A phenylalanine, one residue from the end of the chain, is the landmark of this site on the antitoxin Xre/MbcA/ParS-like toxin-binding domain-containing protein of Marinobacter psychrophilus. It sits in a short tail beyond the last helix. The binder is an antibody Fv. All structures and effects here come from computational prediction, judged at the interface, and none is measured.

Target: MKQPDKTLGELQADLVAASQQLFEGDLGAADAWLNRPLRAIGYERPVDCMESAESVRKMLDVIGRLEHGVFN

Starting binder: VH: QVQLQQPGTELVNPGASLKMSCKTSGYTITSHSTHWVKQTPGQGLEWIGAIDAKKGQTSYSQKFKGKATLTTDTSSSTAYMQLSSLTSEDSAVYYCARLGFFSFQYWGQGTSVTVSS VL: QIVLTQSPSSLAVSVGEKVTLSCKSSQSLLDEILDEILLAWYQQKSGRSPKLLLHWASTRASGVPDRFTGSGSGTDFTLTISSVKAEDLAVYYCQQSVEMPLTFGGGTKLEIK

The two are predicted to dock like this:
């Protein structure tokens, strides 16, 4: 079930964990991803957008799309 | 190391059903969608469908609706494809593959299915 | 569904020659959320599973030699092998991931003279 009432801190932790999973536990690659401009958020670095729950949710959605594709 | 393991060969009778496995290791099966691809000898690659074990979603190519059914067993880290009402047109190599970054870096070795009388 | 048309269907070249393979899509392969082109190229040698060469039109997968390069935008894409080796004997496929059903091109068979 989706958790719409997560705190910003919980969302930030989710993003870090999802990034580490995306790179299969390569923490250096995950850190590089979080510091690299992301087109989905206007070429901002994920680490610079961590204070917005909406931006963090968008970044989590991007990771999900990368791993699963887009189902109809 | 990510691996997808498939049985190598299946010989089946016309009209039967076949449920083939794709045993995954080196990752959690719910973390990536699993896709299935058909290849007839000397022919191209045809996408059959995909399953997202995390959300429980499936998608099928129109050609394979009613022919193929995709499932997963997360406790055994195994994806399955069942083909029904087999005919000689179903004789092919069937691959499972894991999606990541919108592409297929990891493939099973393929299951060669021969439908014979 | 998105149709991918590959050309030529086959060709034969000598070792050391430059090869350019075409893949044309019936519609744009740009994903506007990522601003990336969701096109992949695969190499398949006889009796083997397909091997990912490139994703996002031009990004080489791990371990793929730099003689394999991809380019293109919109609907027209190419795979270039700058200096063909004997081991490059294979069928090459393009594949789109913009929408399901995912689709492959018909393949280009590369033969070595």
């Amino acid at each position: 079930m989706k958790q719409p009432d997560k705190t910003l801190g919980e969302l930030q932790a989710d993003l870090v964990a999802a990034s580490q999973q995306l790179f299969e536990g390569d923490l250096g690659a995950a850190d590089a991803w979080l510091n690299r401009p992301l087109r989905a958020i206007g070429y901002e670095r994920p680490v610079d957008c961590m204070e917005s729950a909406e931006s963090v949710r968008k970044m989590l959605d991007v990771i999900g799309r990368l791993e699963h594709g887009v189902f109809n | 190391q990510v691996q997808l393991q498939q049985p190598g060969t299946e010989l089946v009778n016309p009209g039967a059903s076949l449920k083939m496995s794709c045993k995954t290791s080196g990752y959690t099966i719910t973390s990536h969608s699993t896709h299935w691809v058909k290849q007839t000898p000397g022919q191209g690659l045809e996408w059959i469908g995909a399953i997202d074990a995390k959300k429980g979603q499936t998608s099928y190519s129109q050609k394979f609706k009613g022919k193929a059914t995709l499932t997963t067993d997360t406790s055994s880290s195994t994806a399955y494809m069942q083909l029904s009402s087999l005919t000689s047109e179903d004789s092919a190599v069937y691959y499972c593959a894991r999606l990541g970054f919108f592409s297929f870096q990891y493939w099973g070795q393929g299951t060669s299915v021969t439908v014979s009388s | 569904q998105i149709v991918l048309t590959q050309s030529p269907s086959s060709l034969a070249v000598s070792v050391g020659e430059k090869v350019t393979l075409s893949c044309k899509s019936s519609q744009s392969l740009l994903d506007e959320i990522l601003d990336e082109i969701l096109l992949a190229w695969y190499q398949q040698k006889s009796g083997r599973s397909p091997k990912l060469l490139l994703h996002w039109a031009s990004t080489r997968a791990s371990g793929v030699p730099d003689r394999f390069t991809g380019s293109g935008s919109g609907t027209d894409f190419t795979l270039t092998i700058s200096s063909v080796k004997a081991e490059d004997l294979a069928v090459y496929y393009c594949q789109q991931s913009v929408e399901m059903p995912l689709t492959f091109g018909g393949g280009t068979k590369l033969e070595i003279k």

Binder residues carry HC (heavy chain) or LC (light chain), numbered sequentially along each chain, and residues without a prefix are the target's. Each mutant is compared with the parent sequence, the best design up to that point.

## Mutant 1: HC 57 and LC 36

HC p.Gln57Phe and LC p.Glu36Ala, placed in the parent sequence, shift predicted binding unfavorably. HC Gln57 in CDR-H2 already lies against the landmark Phe71, and the new ring finds no further partner. LC 36 makes no lasting target contact in either form. The contacts do not explain the decline, and the parent stays.

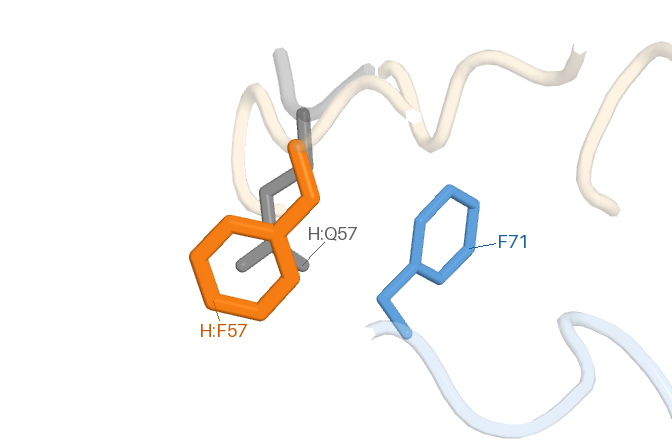
HC p.Gln57Phe beside Phe71, with the old side chain gray, the new one orange and the target blue. Throughout, dashed lines are the polar contacts of just the one model drawn; the text counts only contacts that most of the models share.

## Mutant 2: HC 52 and 101

When you put HC p.Asp52Asn and p.Phe101Pro into the binder, predicted affinity falls steeply, and the complex cannot be modelled reliably. In the parent, HC Asp52 touches His68 and Phe71, while HC Phe101 in CDR-H3 covers Leu22, Phe23 and Leu66 and shares a backbone hydrogen bond with Leu66. Proline lacks both the aromatic ring and the amide hydrogen, making it the likelier culprit. Neither substitution is kept.

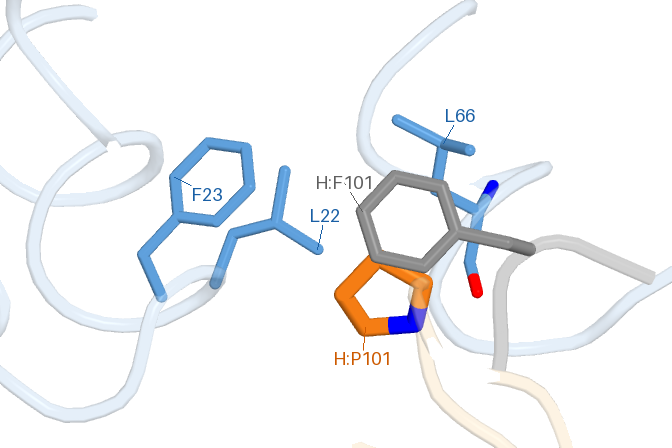
HC p.Phe101Pro with Leu22, Phe23 and Leu66.

## Mutant 3: HC 101 and 102

Engineered into the parent sequence, HC p.Phe101Ile and p.Phe102Glu greatly loosen modelled binding. Both backbone hydrogen bonds to Leu66 survive, but HC Ile101 no longer rests against that residue, and HC Glu102 gives up Arg65 and Gly69. Less nonpolar coverage and a charge beside a leucine could both be costly. Both phenylalanines stay.

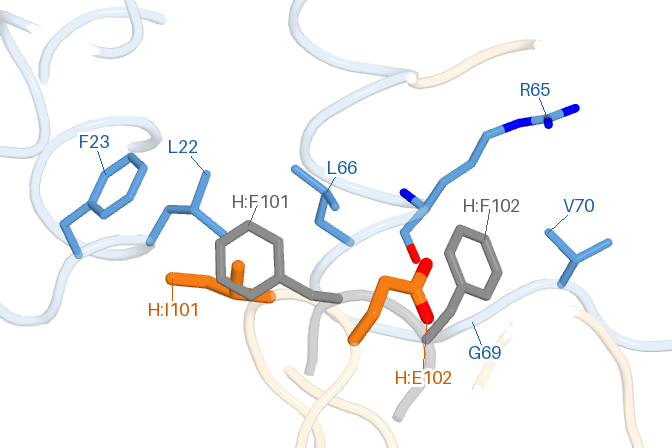
HC p.Phe101Ile and p.Phe102Glu with Leu22, Phe23, Arg65, Leu66, Gly69 and Val70.

## Mutant 4: HC 26 and 50

The predicted affinity of the HC p.Gly26Asp, p.Ala50Leu variant comes out far behind the parent's, with no trustworthy placement on the target. HC Gly26 has no stable target contact, whereas HC Ala50 sits against Phe71. Leucine may crowd that ring, though losing the glycine could also strain CDR-H1. The pair is dropped.

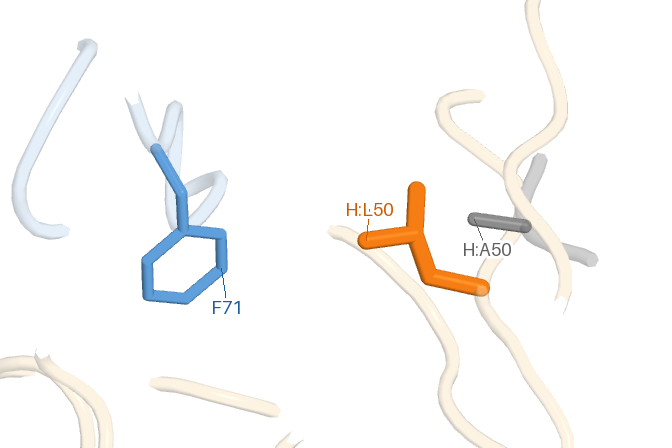
HC p.Ala50Leu next to Phe71.

## Mutant 5: HC 99

The modelled interface after HC p.Leu99Phe is plausibly more stable. Leucine at this CDR-H3 position meets only His68, while phenylalanine spreads across Leu66, Glu67, His68 and Gly69, where the helix ends. That broader cover apparently outweighs HC Phe102 losing its Gly69 contact and its backbone bond to Leu66. This becomes the parent sequence.

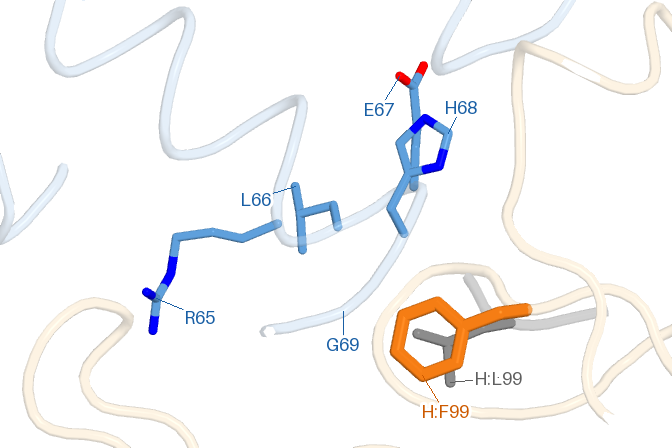
HC p.Leu99Phe against Arg65 through Gly69.

## Mutant 6: HC 31 and 52

Added to the parent sequence, HC p.Ser31Val and p.Asp52Asn shift predicted binding favorably. HC Val31 in CDR-H1 keeps the backbone hydrogen bond to His68 and adds contact with Gln21 and Glu67. HC Asn52 hydrogen-bonds to His68 and touches Phe71, as aspartate does in this parent, while LC Ile33 leaves Arg65. Either added surface or the removed charge could help, and both substitutions carry forward. Asparagine's acceptance here also strengthens the case against proline in mutant 2.

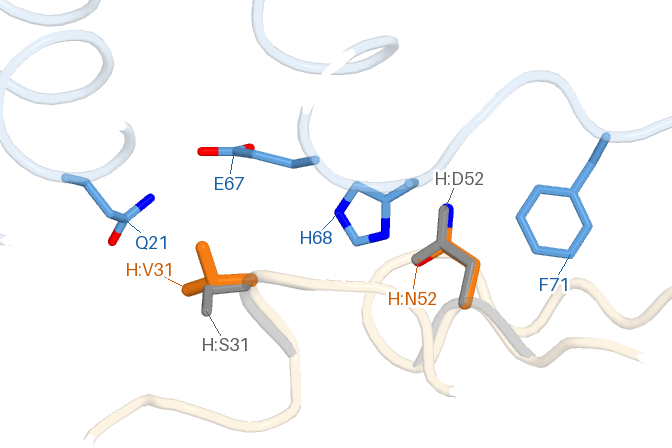
HC p.Ser31Val and p.Asp52Asn with Gln21, Glu67, His68 and Phe71.

## Mutant 7: HC 99 and 101

Put HC p.Phe99Trp and p.Phe101Ile into the binder, and expected affinity drops sharply, leaving no dependable model of the complex. Tryptophan may be too big for the space over the helix end, and isoleucine has already shown a shorter reach than HC Phe101. Their effects cannot be separated, and the parent stands.

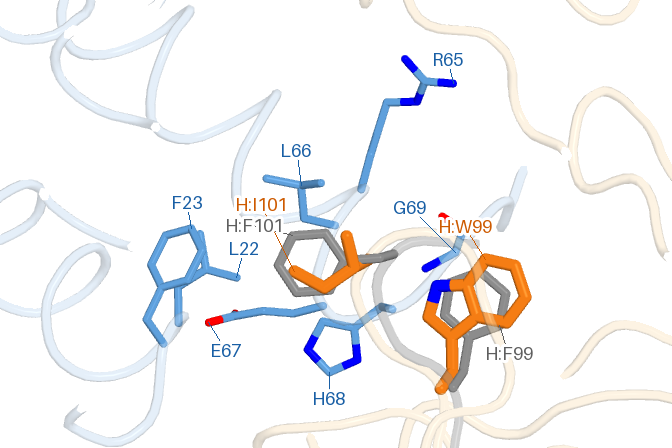
HC p.Phe99Trp and p.Phe101Ile with Leu22, Phe23 and Arg65 through Gly69.

## Mutant 8: HC 106 and LC 34

Built into the parent sequence, HC p.Tyr106Gln and LC p.Leu34Thr markedly loosen predicted binding. HC 106 loses its faint touch on Glu24, and LC 34 in CDR-L1 trades Leu66 for a graze of Val62. HC Phe99 and HC Phe101 also leave Leu66, and HC Asn52 loses its bond to His68, although LC Ile33 regains Arg65. Uncovering the hydrophobic Leu66 is a plausible cause. Neither change is retained.

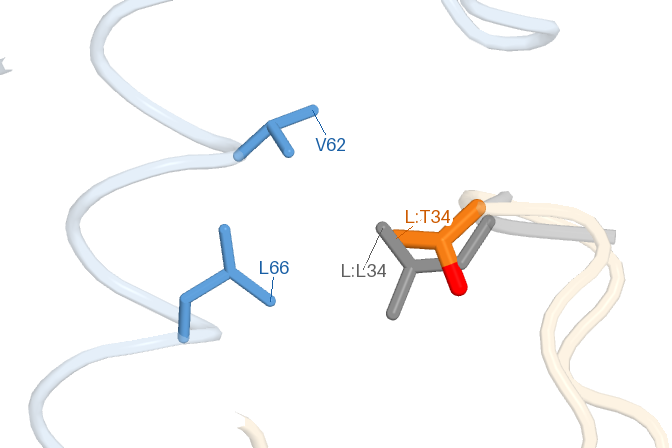
LC p.Leu34Thr with Val62 and Leu66.

## Mutant 9: HC 98 and LC 100

Set against the parent, the computed affinity of the HC p.Arg98Leu, LC p.Met100Phe variant comes out far behind. Leucine cannot replace the salt bridge from HC Arg98 to Glu24. LC Phe100 in CDR-L3 adds Gly69 to the methionine's contacts with Val70 and Phe71, but HC Phe99 and LC Leu34 lose Leu66, and the bond from HC Asn52 to His68 goes. The missing ion pair and a shifted fit may both matter. The parent is unchanged.

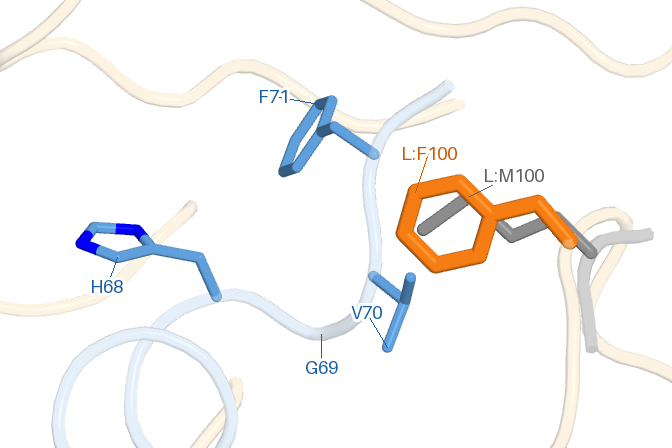
LC p.Met100Phe with His68, Gly69, Val70 and Phe71.

## Mutant 10: HC 58 and 99

After HC p.Thr58Asp and p.Phe99Asp, the modelled interface is plausibly less stable. HC 58 only brushes Phe71 either way, while HC Asp99 retreats to His68 alone. HC His32 and HC Ser33 gain hydrogen bonds and HC Phe102 recovers Gly69, but HC Ser33 loses Phe71 and its backbone bond to Glu67. New polar contacts seem a poor exchange for the ring, and the mutant is set aside.

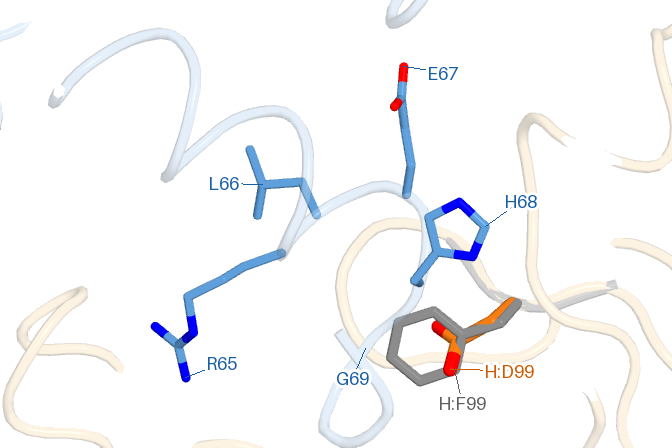
HC p.Phe99Asp beside Arg65 through Gly69.

## Mutant 11: LC 35

LC p.Asp35Asn, placed in the parent sequence, shifts predicted binding unfavorably. Aspartate lies against Arg39 and hydrogen-bonds to Tyr43, whereas asparagine retains only a hydrogen bond to Arg39. The two are nearly the same size, so this loop of the target probably prefers the negative charge. Aspartate stays.

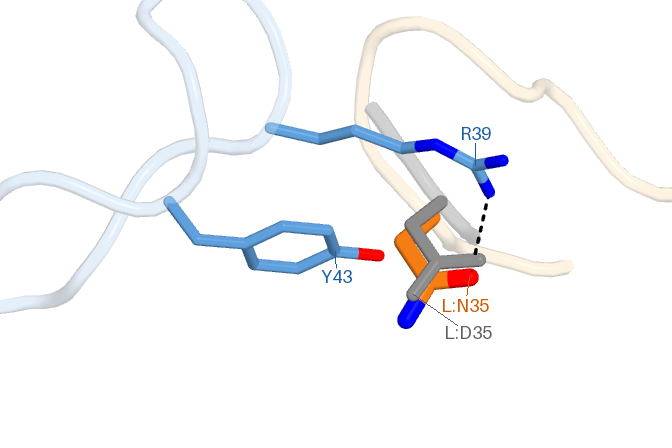
LC p.Asp35Asn with Arg39 and Tyr43.

## Mutant 12: HC 32 and 51

With HC p.His32Ile and p.Ile51Thr in the binder, predicted affinity falls a long way. HC 32 still meets Glu67, and HC 51 still skims Phe71. Elsewhere, HC Val31 loses Glu67, HC Ser33 its bond to the His68 backbone, and LC Leu34 its hold on Leu66, while HC Phe102 gains Gly69 and LC Ile33 gains Arg65. An indirect effect on loop shape seems likely. Both substitutions are discarded.

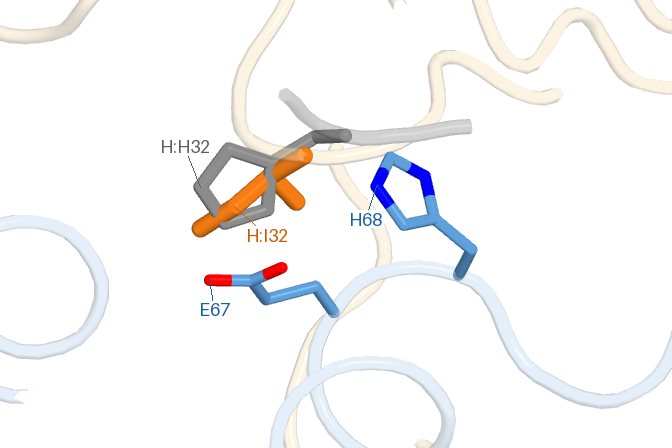
HC p.His32Ile with Glu67 and His68.

## Mutant 13: HC 30

Engineered into the parent sequence, HC p.Thr30Asp roughly preserves modelled binding. Both side chains make only glancing contact with His68, so this edge position probably has room for a charge but no partner to reward it. The parent keeps threonine.

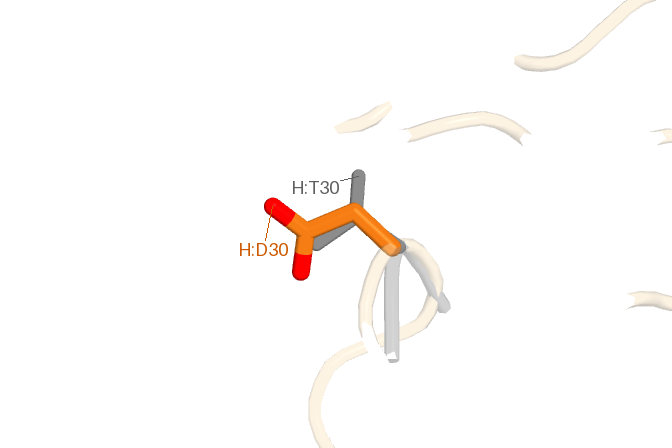
HC p.Thr30Asp, with no target residue near enough to draw.

## Mutant 14: HC 33 and 100

The expected affinity of the HC p.Ser33Trp, p.Gly100Ala variant trails the parent's badly, and its binding geometry is uncertain. HC Ser33 normally hydrogen-bonds to Glu67 and His68 and nestles against Phe71, while HC Gly100 just reaches Leu66. Tryptophan probably overfills that spot, and alanine may restrict the CDR-H3 backbone. Neither goes forward.

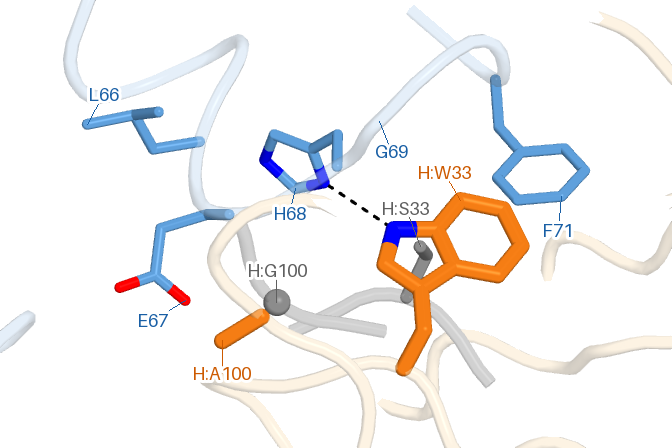
HC p.Ser33Trp and p.Gly100Ala with Leu66 through Gly69 and Phe71.

## Mutant 15: HC 31 and 32

The predicted interface after HC p.Val31Ser and p.His32Phe is plausibly more stable. The restored serine gives up Glu67 but hydrogen-bonds to Gln21. HC Phe32 extends beyond Glu67 to Leu22 and Glu24, a reach that neither histidine nor isoleucine shows. HC Ser33 shifts a hydrogen bond from the backbone of His68 to its side chain, LC Ile33 returns to Arg65, and HC Phe99 leaves Leu66. The ring is an attractive explanation, though it is not tested alone. Both substitutions are kept.

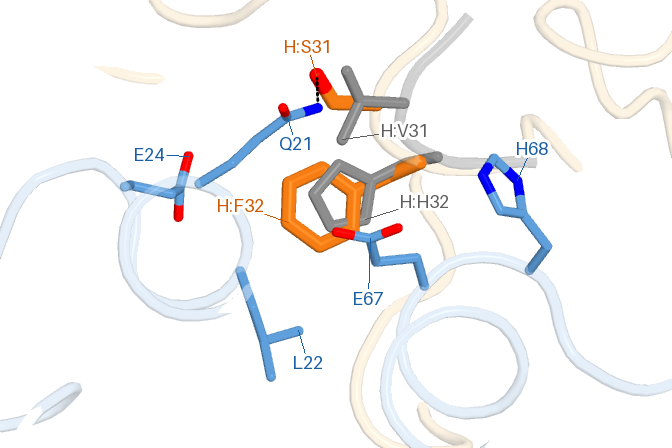
HC p.Val31Ser and p.His32Phe with Gln21, Leu22, Glu24, Glu67 and His68.

## What the target wants

Mutant 15 is the best design overall, with a confidently modelled interface and predicted binding far better than at the start. Its net changes are HC p.His32Phe, p.Asp52Asn and p.Leu99Phe.

Final binder: VH: QVQLQQPGTELVNPGASLKMSCKTSGYTITSFSTHWVKQTPGQGLEWIGAINAKKGQTSYSQKFKGKATLTTDTSSSTAYMQLSSLTSEDSAVYYCARFGFFSFQYWGQGTSVTVSS VL: QIVLTQSPSSLAVSVGEKVTLSCKSSQSLLDEILDEILLAWYQQKSGRSPKLLLHWASTRASGVPDRFTGSGSGTDFTLTISSVKAEDLAVYYCQQSVEMPLTFGGGTKLEIK

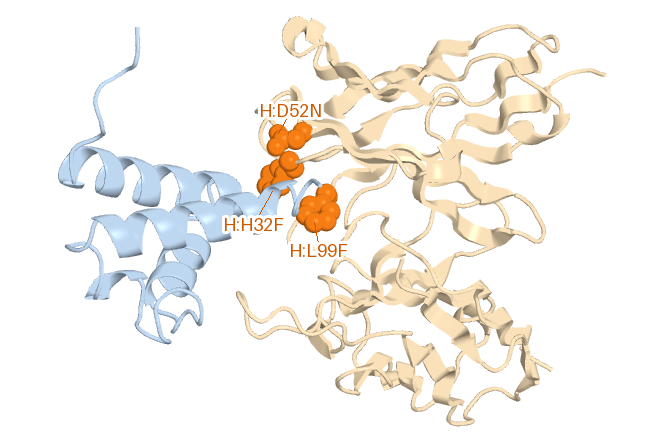
The final complex, target pale blue and binder pale orange, with side chains that differ from the start as orange spheres.

The predictions favor broad nonpolar cover over Leu22, Phe23 and the helix end from Arg65 to Gly69. Phenylalanines at HC 32, 99, 101 and 102 provide it, with LC Leu34 and LC Trp56 against Leu66. Around His68 and Phe71 they favor compact residues, HC Ser33, Ala50 and Asn52, with LC Met100 alongside. Complementary charges flank this core, HC Arg98 facing Glu24 and LC Asp35 facing Arg39 and Tyr43. HC 31 accepts serine or valine, and HC 30 tolerates aspartate.

The changes to avoid, on these predictions, are neutralizing those charges, shrinking or charging the CDR-H3 rings, putting proline at HC 101, and adding bulk at HC 33, HC 50 or, beyond phenylalanine, HC 99. Only HC Phe99 and LC Asp35 owe their advantage to single-substitution comparisons, so the other preferences are more tentative.